# Mutational analysis of a minibinder against bacterial dTTP/UTP pyrophosphatase

The binder covers a mostly helical surface of bacterial dTTP/UTP pyrophosphatase, where three stretches of the chain meet and nonpolar side chains lie among polar and charged ones.

Target sequence: MPPKPNLVLASASPRRQELLRLLQVEFEVLPSQIRETTKKNETPPELVQRLAQAKALWAQRMRPKSIIVGADTVVVCDDQILGKPHSALAARRMLNMLSGRNHEVLTGVCTLYEQHCEVDVSRTVVQFSPLSSREIKAYLNTAEPFDKAGAYAIQGFGSRFIERVDGCYFNVVGLPLSLLYQMLKKMGFPFNG

Starting design, 63 residues: GILEWPGMTLDEFAESQAPHAERMYNYFMAEGEMSEEEVKELVATIIEGNFEDYLILKEEAAQ

Computed backbone of the complex, before any changes:
């Protein structure tokens, strides 16, 4: 009987951990320790796929006989990647940019097992309702915006700003479960059902 | 009329931000994504950024 490889999530994100548990699989958490740099002329889909792969490769060196899952998520509006704001004014500017408009959330996903590597990207369009100054002020009085790409989280107080999600909801949270499930099936992961 | 207001130093500004700094610290520690050192650095970065914003807005209000 060949041994079953363990599954490793190369992410510290509690949201990704909670999402992965929905697949009813056992896994180890091993946060990656990579430098997340940008590259000249790299598109957002290329960036998230490269970083997802880099995180998975880092974890594989620590767990060479495991199936590794890496992920990276960005928010894109008007062809600009929106990072994490480092002041209230920066966060306000991002929320004003998103207000009453569509933007995209992209998550790169990498599944890695020995020499087999699959990398893909999930893209979801998110529509914000128009935001009042009072709503933005109340939101900035919390901590939620300041460690989130685009200054918001769909699973928190920012949920009230989201009018429509066109695509995978779980992608917006941080891990596109349907895509990941298909990638793990393709790699031979033994799901129950 | 024209009003002149005394400015705050960074230390005075940081003290005014203490309740928000505490909320951010507790929130980020509870998330479990960052070490305590990383959380403290992030909170300090945000407070310093808010101070820079304060200086800009104060200058604009004086014109």

Binder helix 2 lies along target residues 141–148, the following loop reaches target P14, and helix 3 crosses target residues 86–89. Every structure and binding outcome here comes from computation, not measurement. Each variant is compared with the parent sequence, the best design up to that point. Residues belong to the binder unless marked as the target's.

Variant 1. H20R, in helix 2, leaves predicted binding essentially unchanged. H20 hydrogen-bonds to the backbone of target T142 and rests on target F146, whereas arginine only grazes target N141. R23 also loses its bond to the backbone of target N141. These contacts appear dispensable, and the starting design remains the parent sequence.

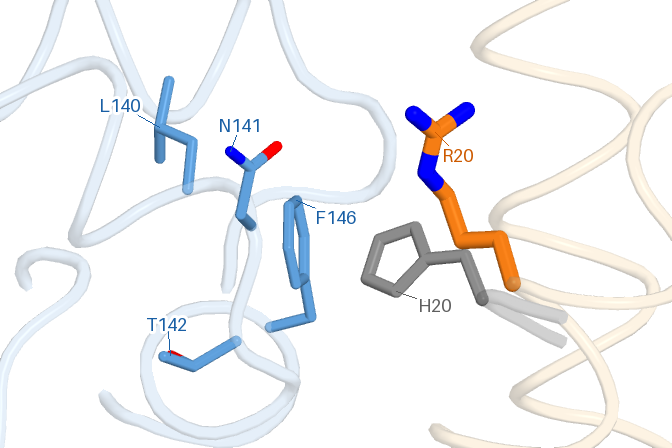
H20R near target L140, N141, T142 and F146, with the old side chain gray, the new one orange and target residues blue. The close-ups each come from a single predicted structure, whose polar contacts are dashed; the discussion ignores those that don't recur across predictions.

Variant 2. Together, F28K, E31Q and N50L sharply reduce predicted binding. In helix 2 of the parent, F28 covers target A143, F146 and D147, and E31 forms salt bridges with target R15 and K148. N50, in helix 3, hydrogen-bonds to the backbone of target A88. The variant has no reliable modelled pose, and the effects of removing a ring, a charge and an amide cannot be separated.

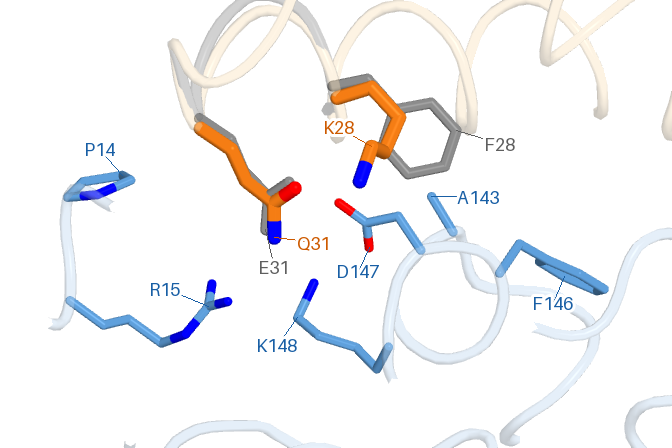
F28K and E31Q laid onto the parent's pose, with target P14, R15, A143, F146, D147 and K148.

Variant 3. With R23V in helix 2, predicted binding is improved. Arginine hydrogen-bonds to the backbone and side chain of target N141, while valine sits against target T142. H20 gains a bond to the backbone of target L140 and contact with target N141, suggesting that the smaller side chain lets the helix settle more snugly. R23V is carried forward.

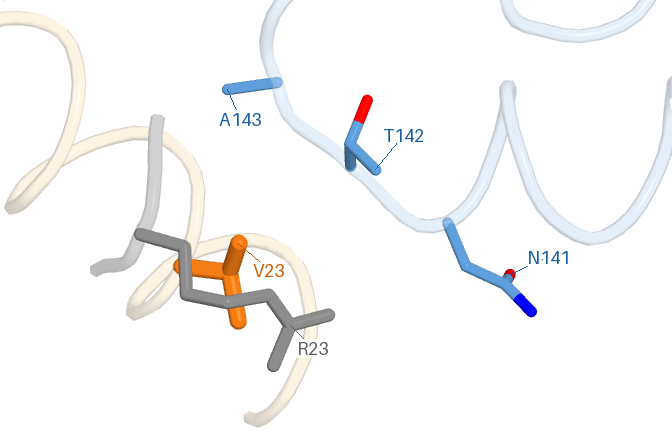
R23V beside target N141, T142 and A143.

Variant 4. The combination of T9S, H20Q and T45K improves predicted binding. Loop position 9 stays off the target with either residue, and position 45 in helix 3 only brushes target H86 before and after. Glutamine gives up the contacts of H20 with target L140, N141, T142 and F146, while Y27 gains a hydrogen bond to target E144. That bond may help, but no single mutation can be credited. All three enter the parent sequence.

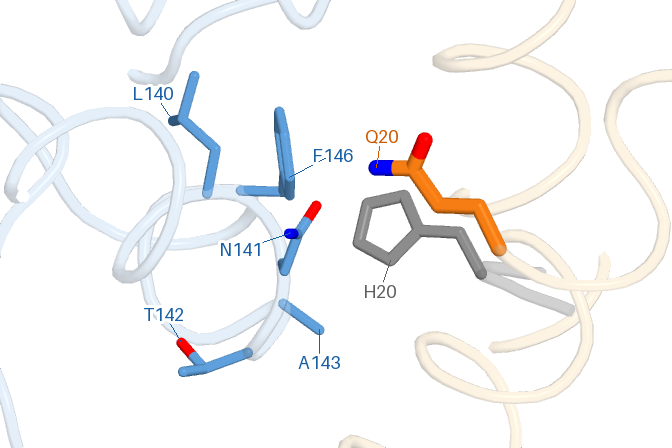
H20Q with target L140, N141, T142, A143 and F146.

Variant 5. When M24R, F28L and E33S are combined, predicted binding is greatly reduced. In the parent, M24 and F28 lie on target A143 and F146, while loop residue E33 touches target P14 and pairs with target R15. The variant cannot be placed with confidence. Putting a charge on the nonpolar patch is one plausible cause, though the lost ring or salt bridge could also contribute.

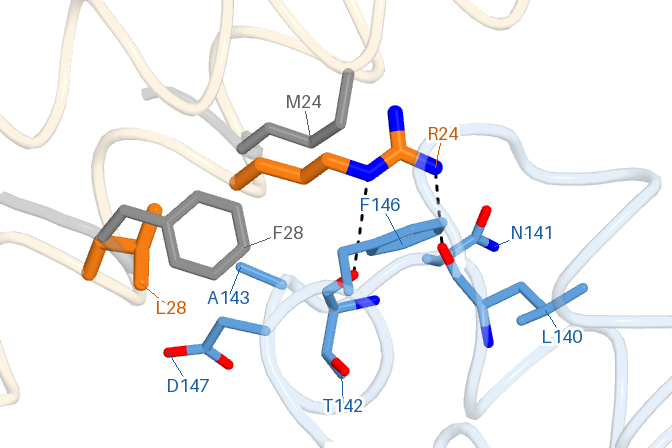
M24R and F28L with target L140, N141, T142, A143, F146 and D147.

Variant 6. With K45N in helix 3, predicted binding is about the same. Asparagine, like lysine, makes only marginal contact with target H86, so the positive charge seems to matter little. E33 comes near the like-charged target E18 at no evident cost. The parent keeps K45.

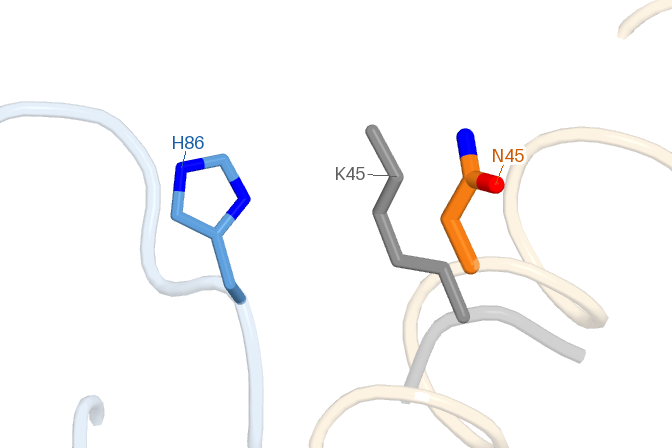
K45N next to target H86.

Variant 7. E41R reverses a charge on helix 3 and has no appreciable effect on predicted binding. Neither side chain holds a contact with the target, which probably explains the tolerance. The mutation is not retained.

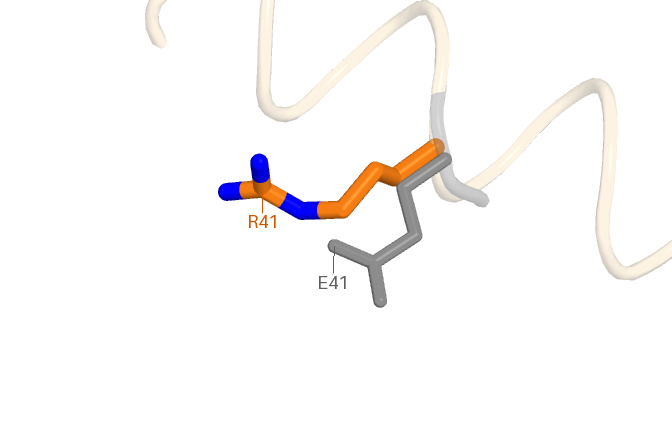
E41R, with no target residue near enough to be drawn.

Variant 8. Y27M, in helix 2, strongly reduces predicted binding. The tyrosine lies against target A143 and E144 and hydrogen-bonds to the latter, whereas the methionine variant yields no dependable pose. Methionine has neither a flat ring nor a hydroxyl, and either loss may be responsible.

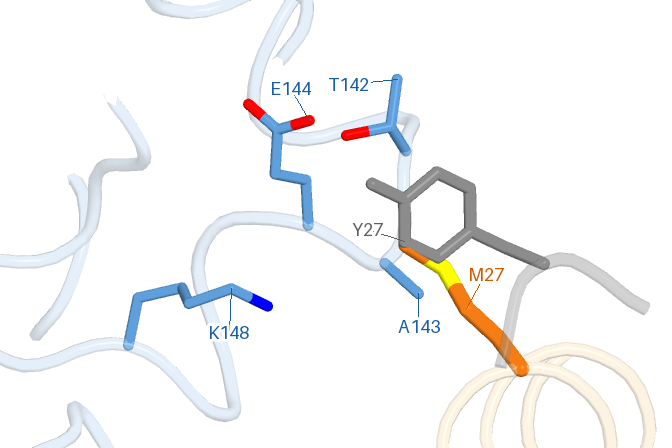
Y27M with target T142, A143, E144 and K148.

Variant 9. After Q20D, E31D and I46M, predicted binding is much reduced. Position 20 remains out of contact, and the shorter D31 loses the salt bridge to target K148. In helix 3, M46 keeps the contacts of isoleucine with target H86 and F146 and adds target S87. The binder shifts, bringing P19 onto target F146, and Y27 loses its bond to target E144. The lost polar contacts may explain the decline, but the mutations are not tested separately.

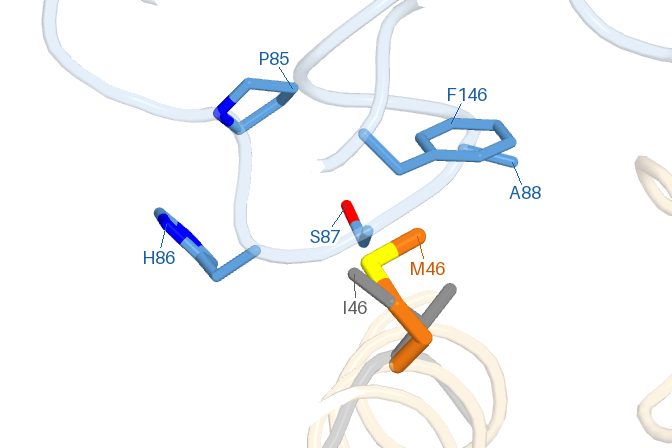
I46M with target P85, H86, S87, A88 and F146.

Variant 10. F28K alone causes a large reduction in predicted binding. Lysine still touches target A143 and forms a salt bridge with target D147, but it leaves target F146 and approaches the positive target K148. The new ion pair apparently cannot replace aromatic packing. This mutation could account for much of the loss in variant 2.

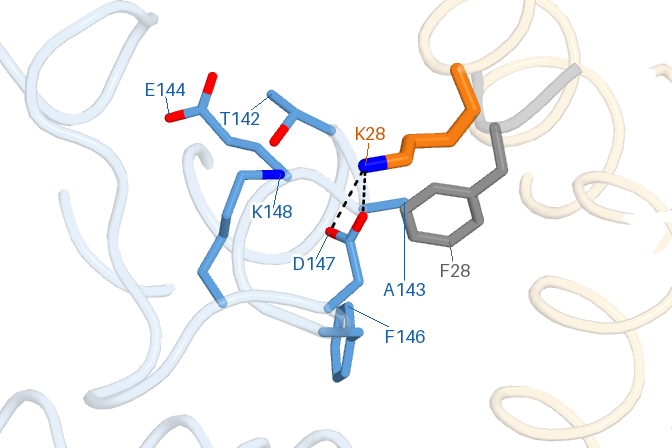
F28K among target T142, A143, E144, F146, D147 and K148.

Variant 11. Q20L, V23K and D53E jointly reduce predicted binding by a wide margin. L20 skims target L140 and T142, and K23 exchanges the light contacts of valine for a bond to the backbone of target N141. In helix 3, E53 stays on target L89 but loses the hydrogen bond that aspartate makes to target S87. The Y27 bond to target E144 and the E33 salt bridge to target R15 also disappear. These losses seem to outweigh new packing of I2 on target A88 and K45 on target H86.

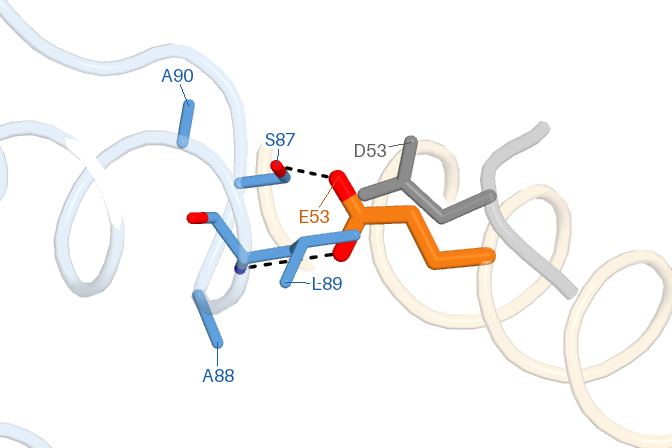
D53E beside target S87, A88, L89 and A90.

Variant 12. For V39I in helix 3, predicted binding is effectively unchanged. Neither residue engages the target, and although F28 loses contact with target F146, no clear penalty follows. The parent sequence retains valine.

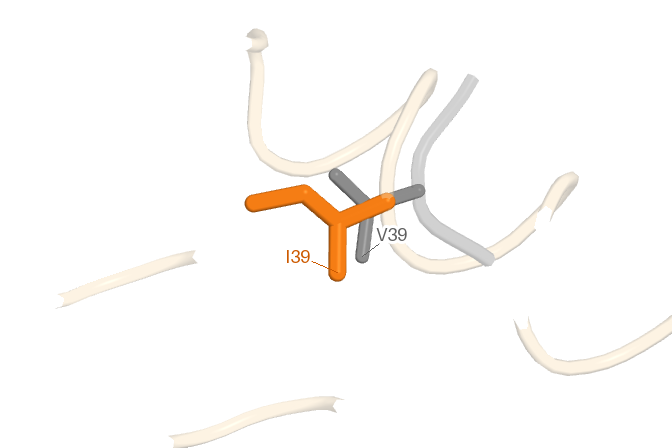
V39I, with no target residue within drawing range.

Variant 13. Q20M greatly improves predicted binding. Glutamine has no lasting target contact, and methionine only just reaches target A88, but I2 in helix 1 now settles against target A88 and L89. Methionine's own contact hardly explains so large a gain; it may act indirectly by supporting this nonpolar cluster. Q20M joins the parent sequence.

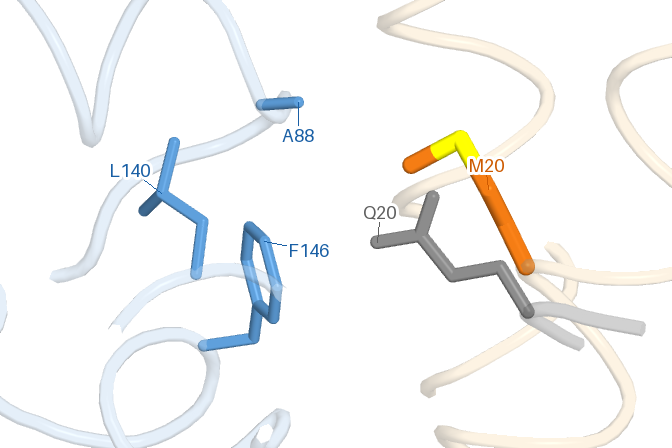
Q20M with target A88, L140 and F146.

Variant 14. E33D shortens an acidic loop side chain, and predicted binding is reduced. Aspartate remains against target P14 and is no longer near the like-charged target D147, but it loses the salt bridge to target R15, probably for lack of reach. I2 also comes away from target A88 and L89.

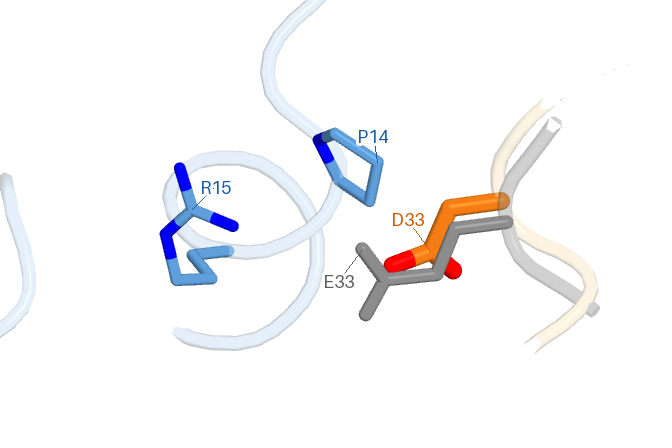
E33D near target P14 and R15.

Variant 15. L3E, in helix 1, reduces predicted binding. Leucine lightly touches target R92, while glutamate makes no stable contact despite the complementary charge. Neighboring I2 loses its packing on target A88 and L89, suggesting that leucine helps to position helix 1.

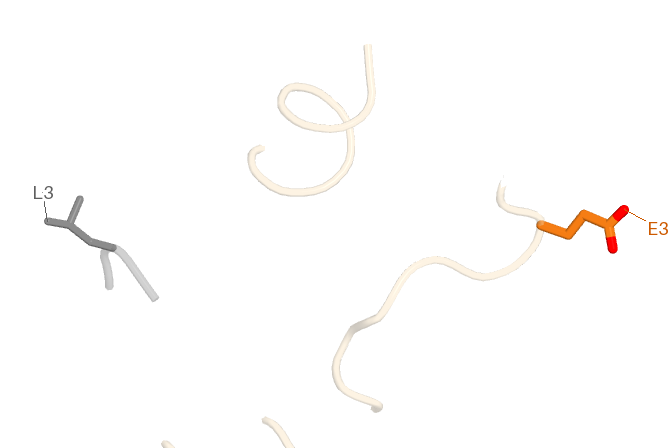
L3E, with the parent binder laid onto the variant's pose and no target residue close enough to show.

Variant 16. With M24W in helix 2, predicted binding is severely reduced. Tryptophan contacts target A143 and F146 as methionine does, but F28 loses target F146, and I2 loses target A88 and L89. D53 gains a bond to the backbone of target L89, apparently too little to compensate. The bulky ring probably disturbs the surrounding packing.

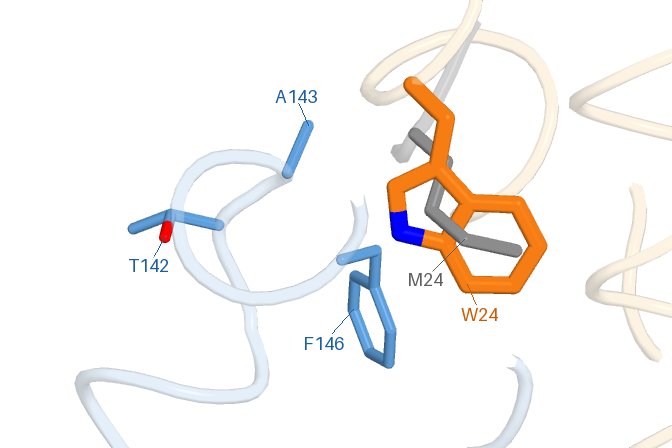
M24W against target T142, A143 and F146.

The best design is variant 13, which differs from the start by T9S, H20M, R23V and T45K. Its predicted binding is greatly improved over the start, and its interface is modelled with confidence.

Final design: GILEWPGMSLDEFAESQAPMAEVMYNYFMAEGEMSEEEVKELVAKIIEGNFEDYLILKEEAAQ

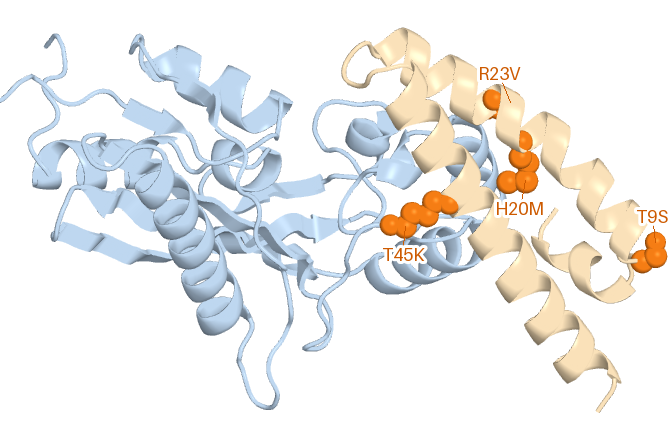
The final complex, with the target pale blue, the binder pale orange and side chains that differ from the start as orange spheres.

The predictions favor a nonpolar center over target A143 and F146, made of a flexible methionine at position 24 and aromatic rings at 27 and 28, with I46 alongside. Tryptophan at 24, methionine at 27 and lysine at 28 are each very costly. Nearby, valine is preferred to arginine at 23, and methionine to glutamine at 20. Methionine at 20 and leucine at 3 go with packing of I2 on target A88 and L89, a contact that appears worth preserving.

At the edges, the favored design has glutamates at 31 and 33 that reach target K148 and R15, while N50 and D53 hydrogen-bond to the backbone of target A88 and to target S87, respectively. Shortening E33 is unfavorable on its own, whereas the evidence for positions 31, 46, 50 and 53 comes only from combined mutations. Positions 39, 41 and 45 tolerate the substitutions tested. Overall, the predictions favor keeping charge and extra bulk out of the center and preserving the reach of the acidic side chains around it.